Target, a HEPN domain-containing protein from the PVC group: MDNLTIEDLENLSKQRLKDAEVLYAAGRYDGAFYICGYAVELALKKKICITLGWDGYPGRGKGSEKYKSFKTHKFEDLLHFSGVEKKINKQFLSEWSIVMKWDPEIRYSSKKQTDGDAENLINSAKILLKCL

Starting antibody Fv, with heavy (H:) and light (L:) chains each numbered sequentially: VH: EVQLQQSGPELVQPGASVKISCKTSGYDLKDYVIHWVKQSHGKSLEWIGGIIPIYGIASYKQSFKDKATLTVDKSSSTAYMELNSLTSEDSAVYYCATLTYAYWGQGTLVTVSA VL: DILLTQSPAILSVSPGERVSFSCRASQSVSDYLHWFQQRINGSPRLLIEYATMLASGIPSRFSGSGSGTDFTLTINSVESEDIADYYCQQTNYAPITFGSGTKLEIK

Predicted starting complex, target first:
Amino acid sequence: MDNLTIEDLENLSKQRLKDAEVLYAAGRYDGAFYICGYAVELALKKKICITLGWDGYPGRGKGSEKYKSFKTHKFEDLLHFSGVEKKINKQFLSEWSIVMKWDPEIRYSSKKQTDGDAENLINSAKILLKCL
Amino acid sequence: EVQLQQSGPELVQPGASVKISCKTSGYDLKDYVIHWVKQSHGKSLEWIGGIIPIYGIASYKQSFKDKATLTVDKSSSTAYMELNSLTSEDSAVYYCATLTYAYWGQGTLVTVSA
Amino acid sequence: DILLTQSPAILSVSPGERVSFSCRASQSVSDYLHWFQQRINGSPRLLIEYATMLASGIPSRFSGSGSGTDFTLTINSVESEDIADYYCQQTNYAPITFGSGTKLEIK
């Protein structure tokens, strides 16, 4: 199966959050910060599937090429299509403002994340995932 | 001011097709899913499908997959739903909605008469 | 599909009375439960989002409560303009579904 199901997205999102927590406990703050953002991305993709009535998010494999531009990491775009933007903006704006600054380009940055940076992102992601 | 203006009522024969328009204004069309909803007389609301305008990606409830086709013309900010092979079961009011169901069109009555 | 059962089918009350509408989901929908008003010949109008959040422009006499499987819409002092059908909607599971509706009548 080439598409990620709603169940896959939920399970992977939880796994990425657990990965981030393990890395944090080990003092690996750059890694924890980096991986944690994908937990939120996967949860938003799950909500997009629900909004659109999809069984799963377009993945890799045959037949997915027409969705190529839809495979975005931009949290603003994901939030717009998710159907939960108003809930996030009204109830979780502070958590979202921390998470929306996350960018996969961080994997190319020499700037180190502090334990505080990683903790803030993980705590914000935990709160958001419970409401997503 | 966000507005969704739908095309007028349709009286059609069984087996025909109809194309309903939903012209949007007052917001950026590309940013939000446009949903289509059916309401048969005396019955509740039923989700048909939705379209992501910026990508032209449409999705359908399984029961409507062979019945409805959703498209969008970004240059005119207009979404369309085409219903094919009409039967009396398709007689209903059809709505478009956007911004997470905060804004609805006025509805388009489709009557399929023998 | 998630079945949303609204009861009763018809509520008949006098102006100024408090009225409550019930919506029960066939399985937990968390707080992803929304309420709509539809006046005769009108389009659906969003009243409550996420079980409890009053939508923009909606009078404060409307409120929502509940989570999981049991949800309530309340009008604390019914007005004549509230004559309408009321629907709940869930957005926790694909496909999204609507409830059967409750008609509000004013005596």

All structures, and all judgments of whether a swap strengthened, weakened or preserved binding, were computed rather than measured.

## Step 1: H:Y32F and L:E49D

H:Y32F removed the hydroxyl from a CDR-H1 tyrosine that hydrogen-bonded to target E85, and L:E49D shortened a framework glutamate that packed against target K86 and formed a salt bridge with it. Predicted binding was reduced, so the starting design remained the running best. The complex could not be modelled reliably. Losing the bond to E85 may have mattered, but the two effects could not be separated.

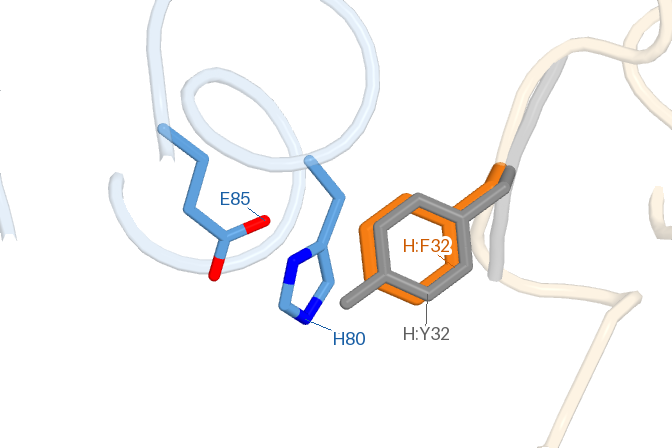
H:Y32F beside target H80 and E85, with the old side chain gray, the new one orange and target residues blue. The close-ups each come from a single predicted structure, whose polar contacts are dashed; some don't hold up in repeat predictions, and the text doesn't count them.

## Step 2: H:Y55R and L:Y93Q

H:Y55R replaced a CDR-H2 ring lying against target S69, F70 and F81, while L:Y93Q changed a CDR-L3 residue that only grazed target I50. The variant was a far poorer predicted binder and was dropped. No dependable binding geometry emerged, though a charged arginine was probably ill suited to the two phenylalanines.

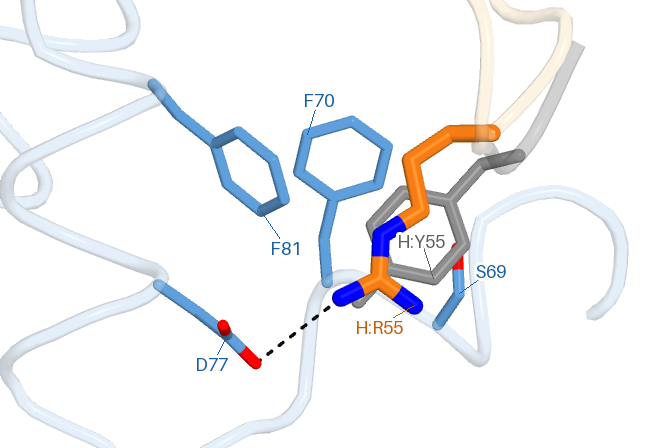
H:Y55R with target S69, F70, D77 and F81.

## Step 3: H:S59Y

H:S59Y enlarged a CDR-H2 serine that touched target L52 and W54, hydrogen-bonding to the L52 backbone and to W54. The swap was predicted to be severely damaging and was not kept. The antibody could not be placed with confidence. Tyrosine was likely too large to reproduce the serine's close polar contacts.

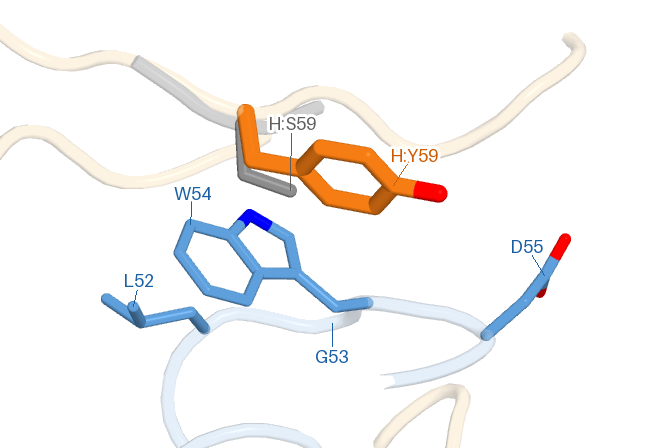
H:S59Y near target L52, G53 and W54.

## Step 4: H:Y55N and L:E49D

H:Y55N put a small amide in place of the ring on target S69, F70 and F81, and L:E49D again shortened the acidic partner of target K86. Predicted binding was greatly reduced, and the starting design stood. The model was too uncertain to show new contacts. As in step 2, removing an aromatic partner from the phenylalanines was a plausible cause.

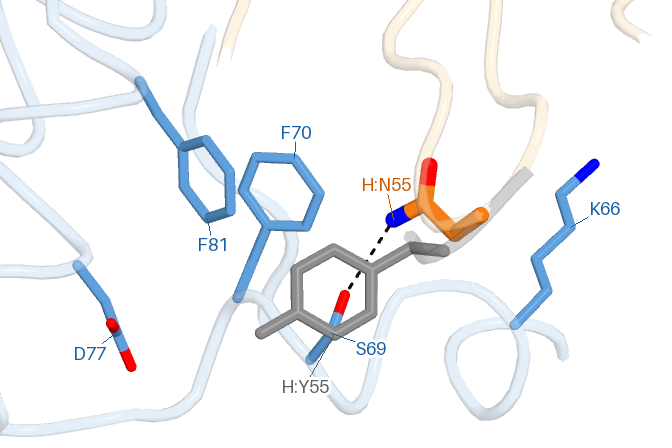
H:Y55N with target S69, F70 and F81.

## Step 5: H:T100N and L:Y32L

H:T100N changed a CDR-H3 threonine resting on target G83. L:Y32L replaced a CDR-L1 tyrosine that contacted target K47, V84 and C131 and hydrogen-bonded to the C131 backbone. Predicted binding was essentially unchanged, and neither swap was carried forward.

H:N100 added a hydrogen bond to the G83 backbone, whereas L:L32 merely brushed target K47, V84 and K87, and L:M53 lost touch with target Q91. A gain and a loss may have cancelled, or both may have been minor.

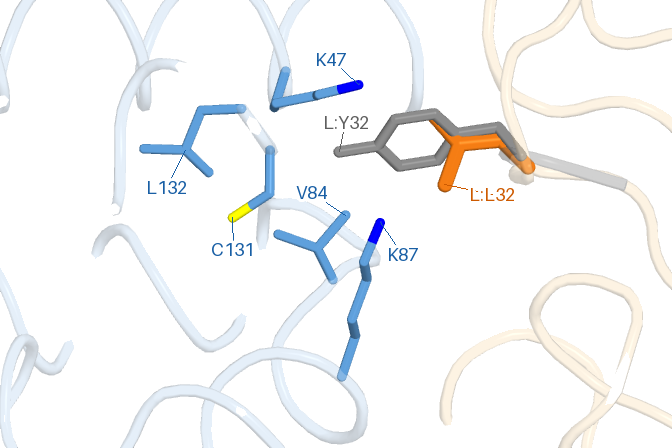
L:Y32L among target K47, V84, K87 and C131.

## Step 6: H:I57A

H:I57A trimmed a CDR-H2 isoleucine nestled against target W54, Y67 and F70. The variant was predicted to bind more weakly and was set aside. It gave no trustworthy complex, but alanine presumably covered too little of this aromatic patch.

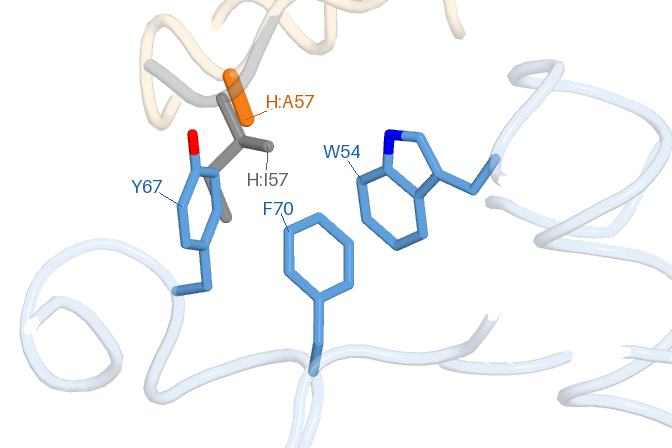
H:I57A facing target W54, Y67 and F70.

## Step 7: H:T100E

H:T100E placed a longer, acidic side chain where threonine had touched only target G83. Predicted binding was greatly improved, making this the running best.

H:E100 lay along target G83 through K86 and hydrogen-bonded to the backbone of V84, E85 and K86, while its own backbone also bonded to K86. This stretch leads from a loop into a helix, where exposed backbone NH groups typically welcome a carboxylate. Such helix capping probably outweighed repulsion from nearby E85.

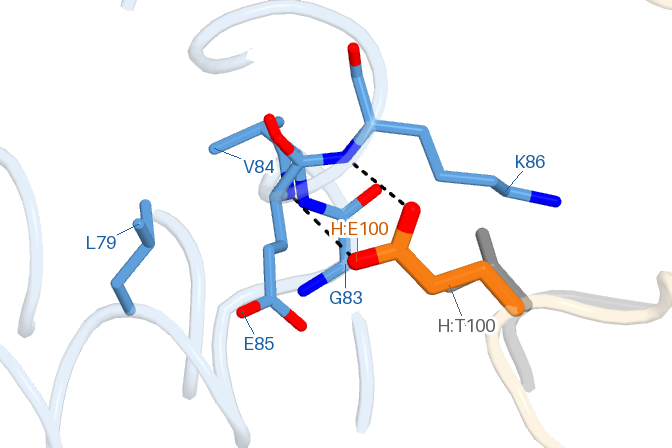
H:T100E alongside target G83, V84, E85 and K86.

## Step 8: H:S59H and L:Y50R

With H:E100 in place, H:S59H replaced the serine bonded to target L52 and W54. L:Y50R replaced a CDR-L2 tyrosine that hydrogen-bonded to the target G83 backbone and leaned on K87. The pair was predicted to be highly damaging and was discarded. With no reliable structure, the cause was uncertain: histidine may have crowded the serine's site, and arginine may have been repelled by K87.

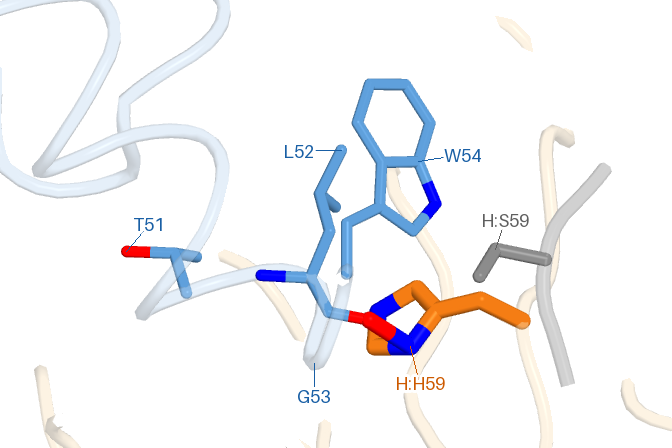
H:S59H near target T51, L52, G53 and W54.

## Step 9: H:S59R and L:Y50G

H:S59R lengthened the same partner of target L52 and W54, and L:Y50G removed the side chain that met target G83 and K87. The result was a poorer predicted binder, leaving the running best as it was.

H:R59 still touched L52 and W54 but made neither hydrogen bond, and L:G50 had no consistent contact. H:W47 lost its packing against target L52 and G53, as did L:A94 against target I50. These losses apparently outweighed the gains, which included a salt bridge from H:E100 to target K86.

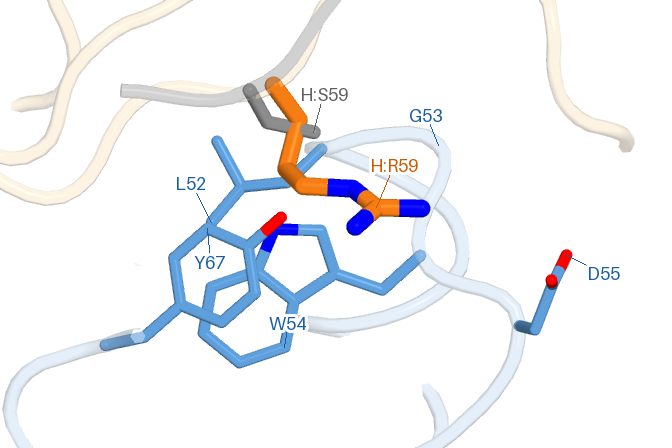
H:S59R with target L52, G53 and W54.

## Step 10: H:Y32D and H:I52L

H:Y32D put an acid in place of the tyrosine that packed against and hydrogen-bonded to target E85. H:I52L reshaped a CDR-H2 side chain touching target L52, F70 and F81. The variant was predicted to bind far more weakly and was rejected.

H:L52 kept all three partners, but H:D32 only skimmed target H80, and H:E100 lost two hydrogen bonds, one each to target V84 and K86. Aspartate was the likelier culprit, since it gave up the tyrosine's contacts and added negative charge in the vicinity of E85.

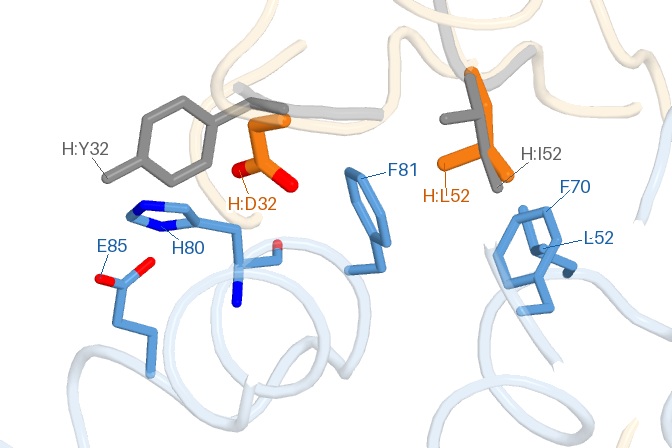
H:I52L and H:Y32D with target L52, F70, H80, F81 and E85.

## Step 11: H:I52V and L:Y32F

H:I52V shortened the isoleucine on target L52, F70 and F81. L:Y32F removed the hydroxyl from the tyrosine that touched target K47 and V84 and bonded to the C131 backbone. Together they were predicted to be advantageous, and both joined the running best.

H:V52 retained its three partners, while L:F32 sat against target K47 and L132 without the hydrogen bond. H:I57 lost contact with target W54. The contacts did not readily explain the gain, and neither swap could be credited alone.

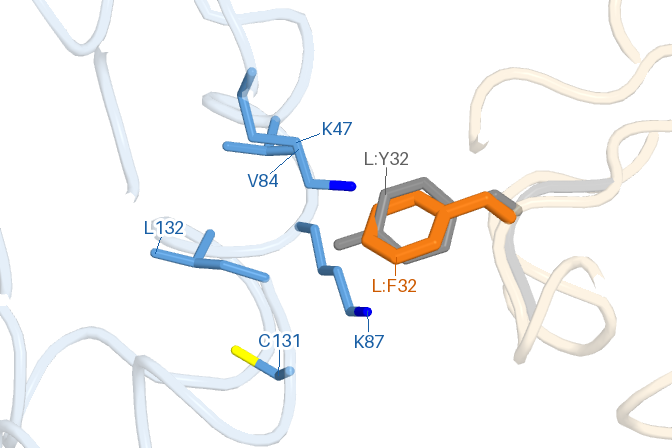
L:Y32F among target K47, V84, C131 and L132.

## Step 12: H:D31N and L:E49D

H:D31N neutralized a CDR-H1 aspartate resting on target H80, and L:E49D shortened the glutamate that packed and paired with target K86. This variant was predicted to bind more tightly and became the running best.

H:N31 stayed on H80, and L:D49 kept the salt bridge. H:E100 gained its own salt bridge to K86, although the H:L99 backbone lost its bond to that lysine. H:I54 now reached target F81, and H:Y55 hydrogen-bonded to the target S69 backbone. These additions may explain the gain. L:E49D was evidently acceptable here, which suggested that its companion swaps drove the losses in steps 1 and 4.

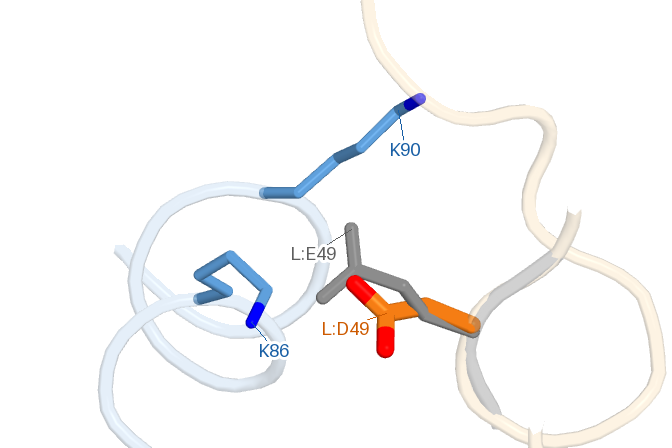
L:E49D beside target K86 and K90.

## Step 13: H:I57P

H:I57P introduced proline where isoleucine lay against target Y67 and F70. Predicted binding was reduced, and the swap was dropped. H:P57 touched target K66 and Y67 but no longer F70, while H:Y55 gained a hydrogen bond to target D77. Lost hydrophobic contact or proline's constraint on the loop could account for the decline.

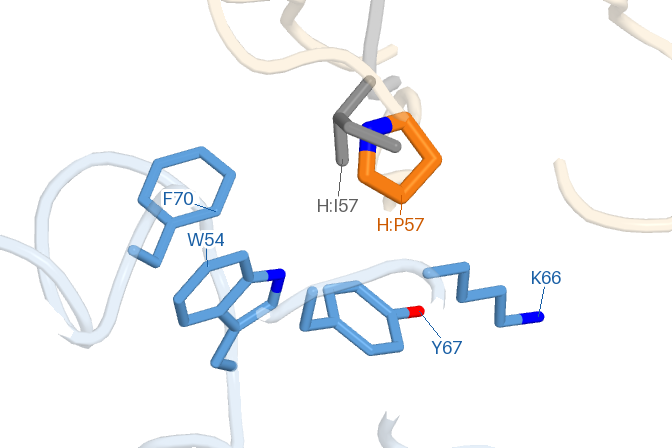
H:I57P with target W54, K66, Y67 and F70.

## Step 14: H:I57V and H:S59L

H:I57V shortened the residue on target Y67 and F70, and H:S59L made the serine bonded to target L52 and W54 larger and nonpolar. The pair was predicted to be damaging, so the running best stood. H:V57 kept both partners, whereas H:L59 touched L52 and W54 without hydrogen bonds. Losing those bonds was the more likely cause, though the smaller valine may have contributed.

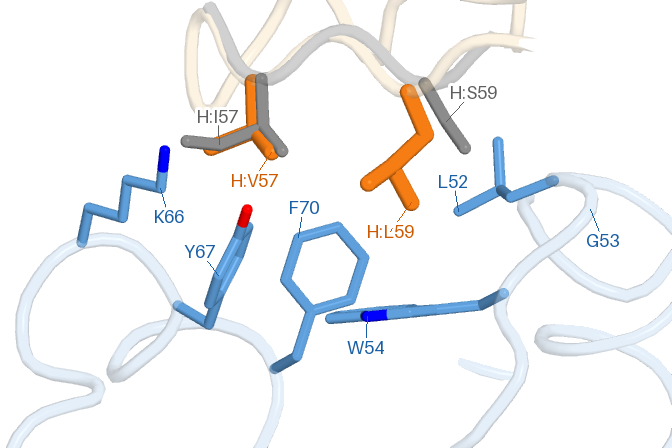
H:I57V and H:S59L with target L52, W54, Y67 and F70.

## The overall best design

The design from step 12 was the best overall and a far better predicted binder than the start, with a confidently modelled interface. It carried H:D31N, H:I52V, H:T100E, L:Y32F and L:E49D.

Final sequence: VH: EVQLQQSGPELVQPGASVKISCKTSGYDLKNYVIHWVKQSHGKSLEWIGGIVPIYGIASYKQSFKDKATLTVDKSSSTAYMELNSLTSEDSAVYYCATLEYAYWGQGTLVTVSA VL: DILLTQSPAILSVSPGERVSFSCRASQSVSDFLHWFQQRINGSPRLLIDYATMLASGIPSRFSGSGSGTDFTLTINSVESEDIADYYCQQTNYAPITFGSGTKLEIK

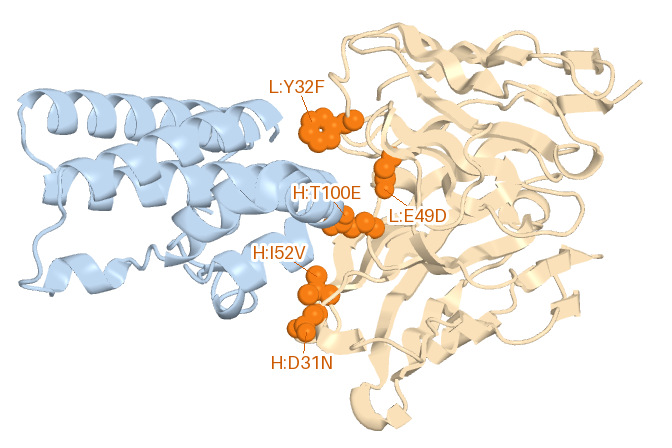
The whole final complex, with the target pale blue, the binder pale orange and side chains that differ from the start as orange spheres.

## What the predictions favored

The clearest preference was for glutamate at H:100, bonding to the backbone of target V84 through K86. Acids at L:49 and L:31 paired with target K86 and K87, while H:Y32 and L:Y50 hydrogen-bonded to target E85 and G83, respectively.

On the hydrophobic patch around target L52, Y67, F70 and F81, the predictions favored tyrosine at H:55, isoleucine at H:57 and a branched aliphatic residue at H:52. Beside them, a small serine at H:59 supplied two hydrogen bonds. Valine at H:52 with phenylalanine at L:32, and asparagine at H:31 with aspartate at L:49, were supported only as pairs.

The predictions argued against larger residues at H:59 and against alanine or proline at H:57. On the evidence of paired swaps, they also disfavored giving up the tyrosines at H:32, H:55 and L:50, particularly for charged residues or, at H:55, asparagine.